The starting design is a 64-residue minibinder with three helices, set against an OmpR/PhoB-type domain-containing protein from Actinomycetes.

Starting design: SMEARVRQSKREAELFRLFRRASKERKLRAIQVIKNAARFSPGGELPPRIARMFRDAERSVRNQ

Target: MEDYVTKPLRITEVLARVQGLLRGRDHERDANTPRYGDLVLDDTTCCATRGIRPLDLTPAEYRLLRHLLANAGRVLSKEQISRLVWGEFRAGQAIEKLVERLRNKVHEEGPELIHTRRGFGYWLGHQE

Predicted complex (target, then binder):
Amino acid sequence: MEDYVTKPLRITEVLARVQGLLRGRDHERDANTPRYGDLVLDDTTCCATRGIRPLDLTPAEYRLLRHLLANAGRVLSKEQISRLVWGEFRAGQAIEKLVERLRNKVHEEGPELIHTRRGFGYWLGHQE
Amino acid sequence: SMEARVRQSKREAELFRLFRRASKERKLRAIQVIKNAARFSPGGELPPRIARMFRDAERSVRNQ
Repeated sequence: MEDYVTKPLRITEVLARVQGLLRGRDHERDANTPRYGDLVLDDTTCCATRGIRPLDLTPAEYRLLRHLLANAGRVLSKEQISRLVWGEFRAGQAIEKLVERLRNKVHEEGPELIHTRRGFGYWLGHQE
Repeated sequence: SMEARVRQSKREAELFRLFRRASKERKLRAIQVIKNAARFSPGGELPPRIARMFRDAERSVRNQ
């Protein structure tokens, strides 16, 4: 499992990133902007886009997506997701609802990226 | 301090200039980043003028 640690937002860094964004600066080659195809995350602002479409993610949804991306192609169990997103145990139903909300936002347009392995968990990737 | 206030005022003015000239796409992305910061920022607050600027800007962009 690839390690990713969620960092708290700092307003001064967020504002600096907004200035860059408004100037048209791309986040290519920035270690804090991990990506998978047209899905781009920004760890400085905890925001995500798919192509040009901003994804309106809650903190829990962003953390889930970020960990799925860091482990692309690997199945994350509900237990793993609970620890990675909240640092504690949550009921499986809460995780199912979180995944469903995230899936709906990511899959509004474009090919499906978030998949269920029944009985095992969830993973991010292209299905063939 | 007076120096911190001047530095903040310069940042606010630069954000305003950049926002006015940015494309609609960049405006919408910037608005989303600022709104998201409120969700993720325990105990942190946006400077009031910046918060007003983005509220007013969001209304303007949505009416286009």

The binder's first helix lies along target Q19, L22 and R23. Its second runs from target L22 and V18 across C46 and C47 to the loop around D56, while the following loop and third helix reach target I11 and L15. All structures and binding outcomes here are computer predictions, not measurements. Each variant is compared with the parent, the best design so far. Mutations are always in the binder, and target residues are marked as such.

Assume I34->L/E45->P is introduced. Is binding predicted to drop? No, it is predicted to stay about level. In helix 2, leucine covers target V18 as the similarly hydrophobic isoleucine does. Proline gives up only a faint loop contact with target I11, though neighboring L46 leaves that residue too. The parent stays.

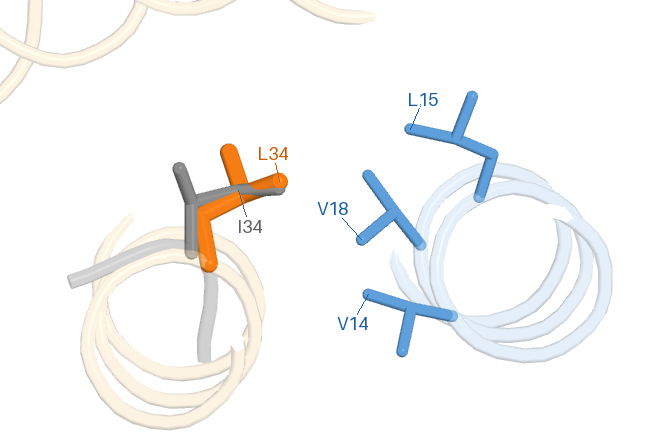
I34->L near target V14, L15 and V18, with the old side chain gray, the new one orange and target residues blue. These views use one predicted model apiece and draw its polar contacts as dashes; the description keeps to bonds found in a majority of the models.

In the computational model, does I34->V tighten or loosen the complex? Neither, to any clear degree. The shorter valine only grazes target V18. N36 loses its hold on target C46 and C47, but R29 gains a salt bridge to target D42, so the shifts may cancel. The parent stays.

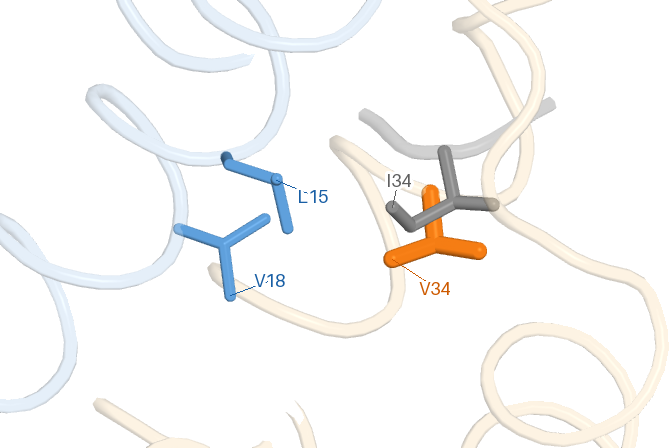
I34->V beside target L15 and V18.

Would R29->K/A30->L make the binder better? Probably not; it looks far worse, with no reliable pose. In the parent's second helix, R29 brushes target L21, T49 and P54, and A30 sits against target L22. Leucine may be too bulky for alanine's place, but the two mutations cannot be separated.

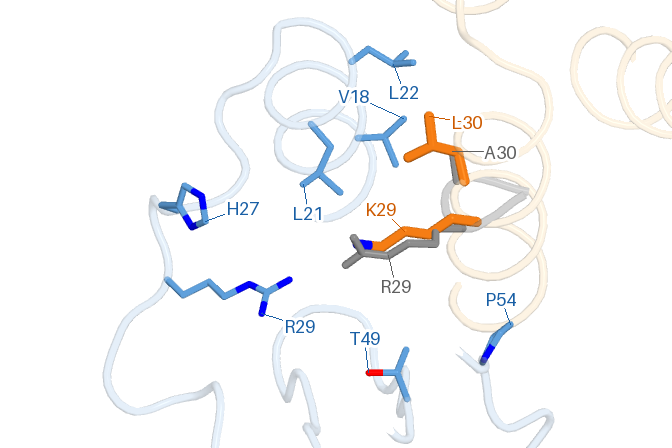
R29->K/A30->L among target V18, L21, L22, T49 and P54.

True or false: S41->A/F54->H would cost the binder some binding. False; predicted binding is roughly retained. Loop residue S41 only skims target I11, and F54 in helix 3 only skims target V18. Neither replacement keeps a steady contact, but there seems little to lose. The parent is unchanged.

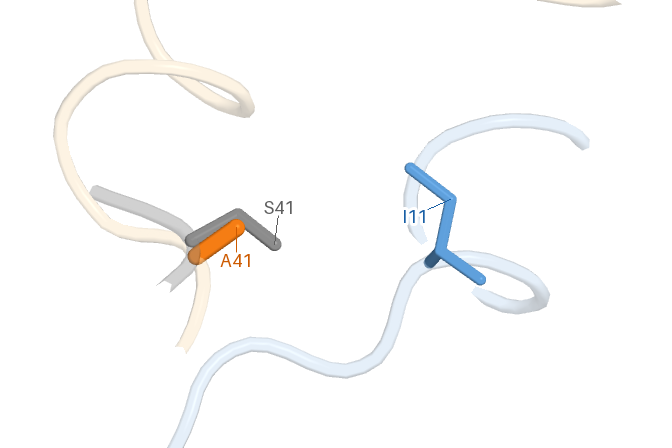
S41->A beside target I11.

Does L15->E/E45->R help or hurt? It hurts predicted binding badly, leaving no dependable pose. The binder's L15, in helix 1, rests on target Q19 near several hydrophobic side chains, where a charge could be costly to bury. The charge reversal at 45, beside target I11, may also contribute.

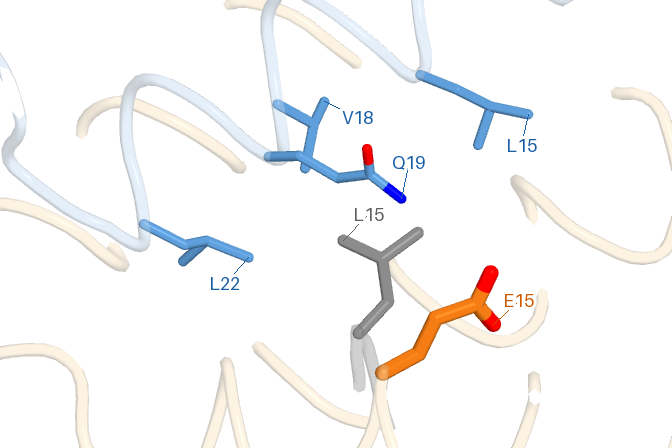
L15->E near target L15, V18, Q19 and L22.

Suppose E25->N/R29->V is introduced. Is binding predicted to drop? No, it is predicted to rise. Asparagine keeps glutamate's contact with target I52. Valine settles onto target L21, T49 and P54, which arginine only brushes, so a compact hydrophobic group plausibly suits this patch. The pair is carried into the new parent.

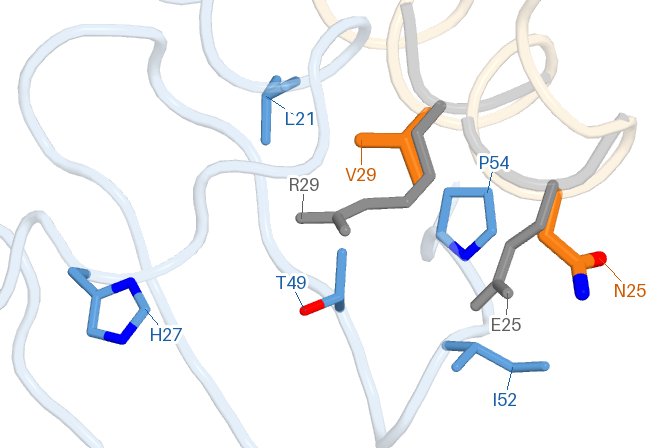
E25->N/R29->V with target L21, T49, I52 and P54.

In the model, does A30->S/I34->S tighten or loosen the complex? It loosens it greatly, and no trustworthy pose emerges. In this parent, A30 meets target L22 and I34 lightly touches target L15 and V18. Two hydroxyls facing this hydrophobic surface would probably shed water without finding replacement partners.

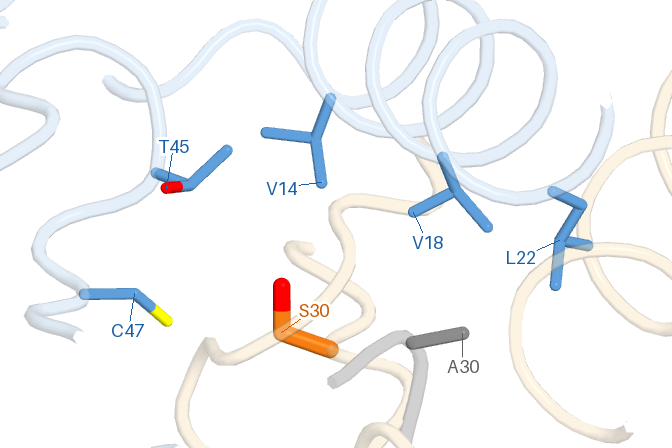
A30->S laid onto the earlier design's pose, near target V18 and L22.

Would L15->I/S41->N make the binder better? Probably, yes. Isoleucine keeps target Q19 and trades target V18 for target L15. Asparagine rests on target L9 as serine does, and its longer amide side chain adds a hydrogen bond to that residue's backbone. R11 also engages target L15 and Q19, although K35 loses a salt bridge to target D56. Both mutations enter the parent and share the credit.

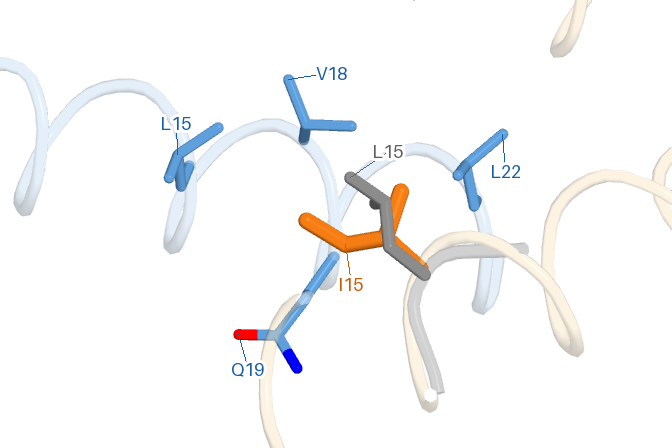
L15->I among target L15, V18, Q19 and L22.

True or false: V29->R would cost the binder some binding. True, predicted binding falls. The restored arginine still meets target L21 and adds a hydrogen bond to target H27, but Q32 leaves target P54 and N41 loses its backbone hydrogen bond. The long side chain may disturb the wider fit. This single reversal supports keeping valine.

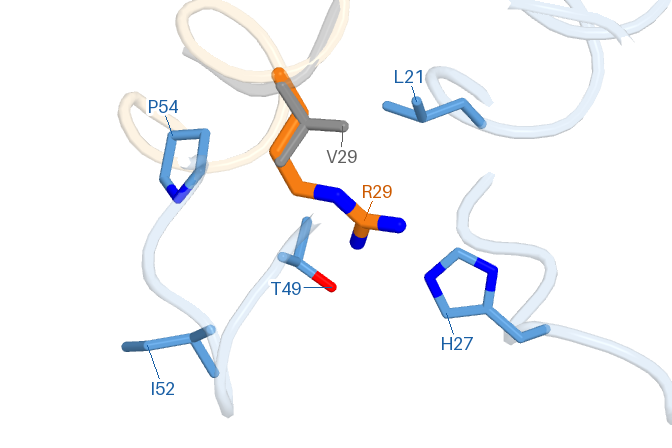
V29->R with target L21, H27, T49 and P54.

Does R39->Y/P47->N help or hurt? It hurts, by prediction. R39, late in helix 2, forms a salt bridge with target D56 and a hydrogen bond to the backbone of target L57. Uncharged tyrosine makes neither and rests on target P59. Asparagine also gives up proline's contact with target L15, so either loss could matter.

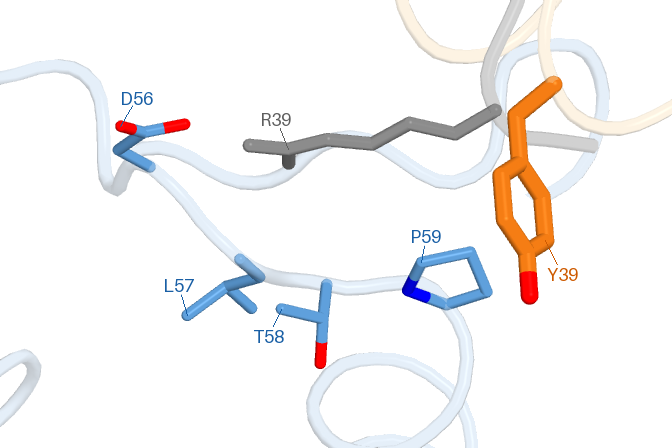
R39->Y beside target D56, L57, T58 and P59.

Assume F40->M is introduced. Is binding predicted to drop? No, it should improve, according to the model. At the end of helix 2, methionine keeps target L9 and C46 while releasing target P59. N36 gains a hydrogen bond to the backbone of target T45, and N41 reaches target I11. A flexible chain may let these neighbors settle better than a rigid ring does. This variant becomes the parent.

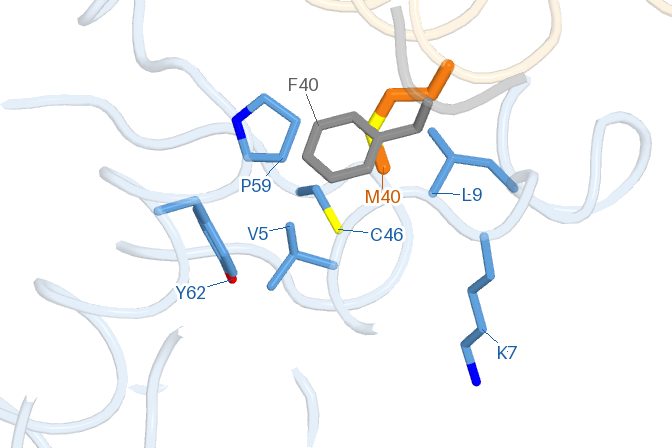
F40->M with target L9, C46 and P59.

In the model, does V33->I/I50->F tighten or loosen the complex? It loosens it sharply. Isoleucine keeps valine's partners, target V18, T45 and C47, and phenylalanine in helix 3 presses more fully on target L15. Yet R11 loses a hydrogen bond to the backbone of target T12, L18 leaves target Q19, and Q32 leaves target P54. The added bulk may wedge other contacts apart.

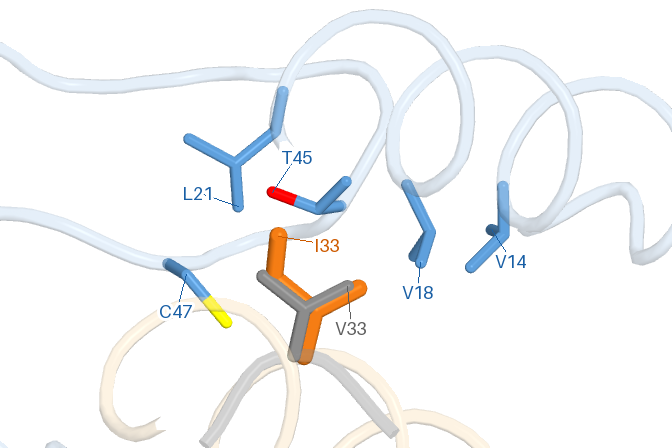
V33->I among target V18, T45 and C47.

Would K10->R make the binder better? Probably not; it looks about the same. This helix 1 position has no stable target contact with either residue, and the positive charge is preserved. The parent keeps lysine.

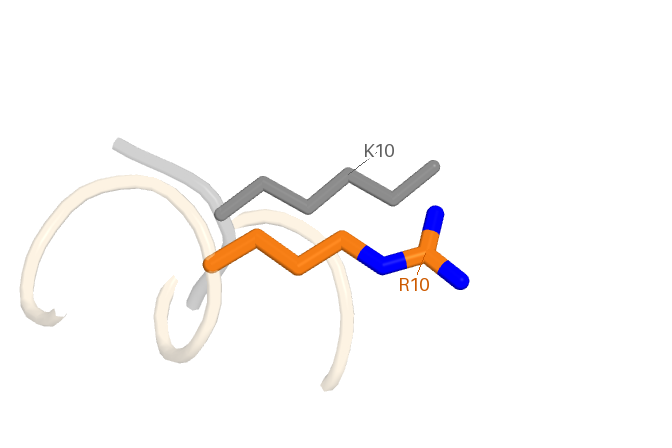
K10->R, with no target residue close enough to draw.

True or false: Q32->H would cost the binder some binding. True, and the predicted loss is large. Histidine still lies on target P54 and D56, but its hydrogen bond goes to the backbone of target L55 instead of to D56. The binder's R11, N25 and R26 also lose contacts. The ring may be unable to match glutamine's reach without shifting helix 2.

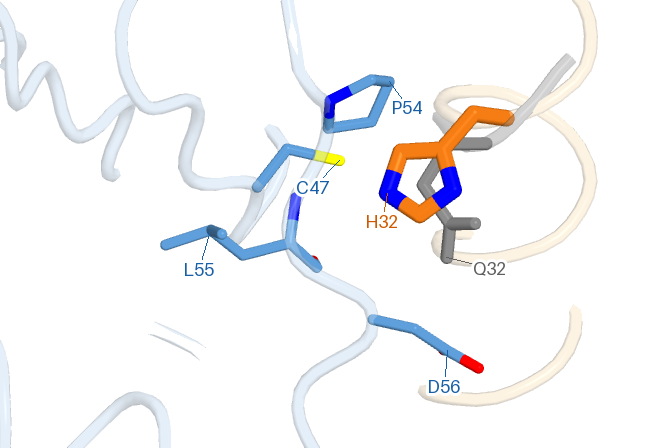
Q32->H with target C47, P54, L55 and D56.

Does M53->R help or hurt? It hurts predicted binding severely. Neither residue at this helix 3 position steadily touches the target, so direct contacts do not explain the result. V29 leaves target T49 and P54, and R11 loses its bond to target T12. Methionine may support the binder's own fold.

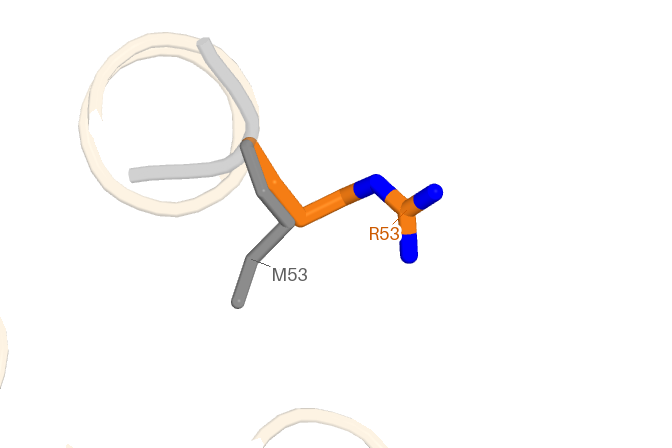
M53->R, with no target residue near enough to show.

Suppose S9->A/I50->F is introduced. Is binding predicted to drop? Yes, steeply. Position 9, in helix 1, has no steady target contact either way. Phenylalanine again presses on target L15, and again R11 and L18 lose their links to target T12 and Q19. The repetition makes the large ring a suspect, though it is never tested alone.

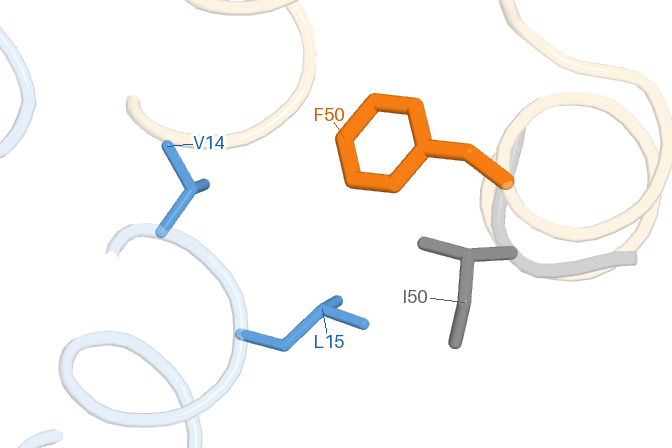
I50->F near target V14 and L15, with the old binder laid onto the new pose.

In the model, does E45->D/R55->E tighten or loosen the complex? It loosens it. Glutamate skims target L9 and I11, whereas the shorter aspartate rests on I11, and N41 comes away from target P8 and L9. The loop may be shifting. Position 55, in helix 3, makes no steady contact, but its charge reversal could act indirectly.

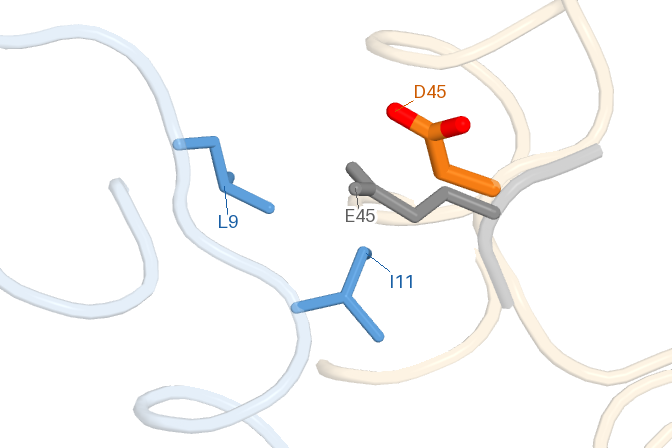
E45->D beside target L9 and I11.

Would F19->H/P47->A make the binder better? Probably not; it looks much worse, and the model finds no convincing pose. In the parent, F19 in helix 1 covers target L22, and loop residue P47 covers target L15. A more polar ring and a more flexible loop could each weaken these hydrophobic contacts.

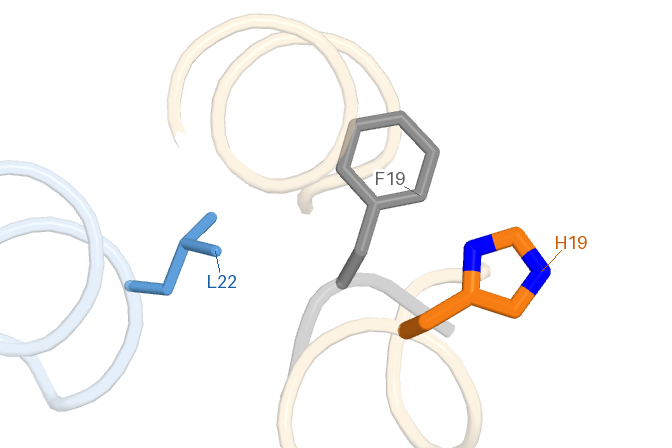
F19->H laid onto the earlier design's pose, beside target L22.

The best design overall carries L15->I/E25->N/R29->V/F40->M/S41->N. It is predicted to bind far better than the starting design, with a confidently modelled interface.

Final design: SMEARVRQSKREAEIFRLFRRASKNRKLVAIQVIKNAARMNPGGELPPRIARMFRDAERSVRNQ

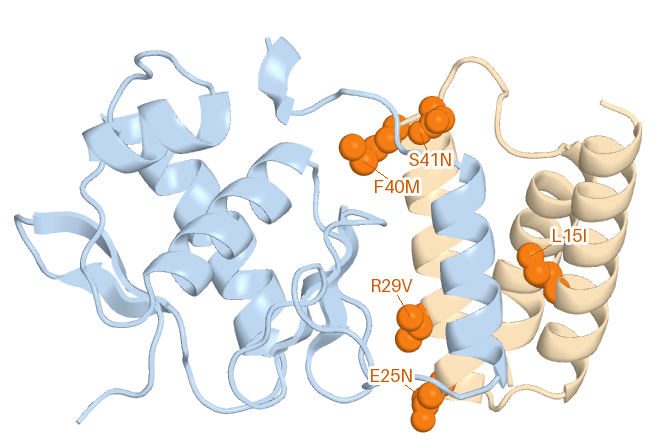
The final complex, with the target pale blue, the binder pale orange and side chains that differ from the start as orange spheres.

The predictions favor well-fitted hydrophobic side chains along the target's helical face. The binder's I15, L18, F19, A30 and P47 cover the stretch from target L15 to L22, while V33 and I34 meet target V18. Position 34 also tolerates leucine or valine. Single mutations favor compact valine over arginine at 29, by target L21, T49 and P54, and flexible methionine over phenylalanine at 40, by target L9 and C46.

Around this core, the predictions favor polar groups with specific partners: Q32 and R39 at target D56, E14 at target R23, R26 at target D26, and R11 at target T12 and Q19. The amides of N36 and N41 bond to the target backbone at T45, C46 and L9.

They argue against histidine at 32 and against arginine at 53, even though that position lies off the interface. Paired mutations give less certain warnings against charge at 15, polarity at 19, 30 and 34, extra bulk at 30, 33 and 50, and removal of R39 or P47. A new contact is favored only when the surrounding fit survives it.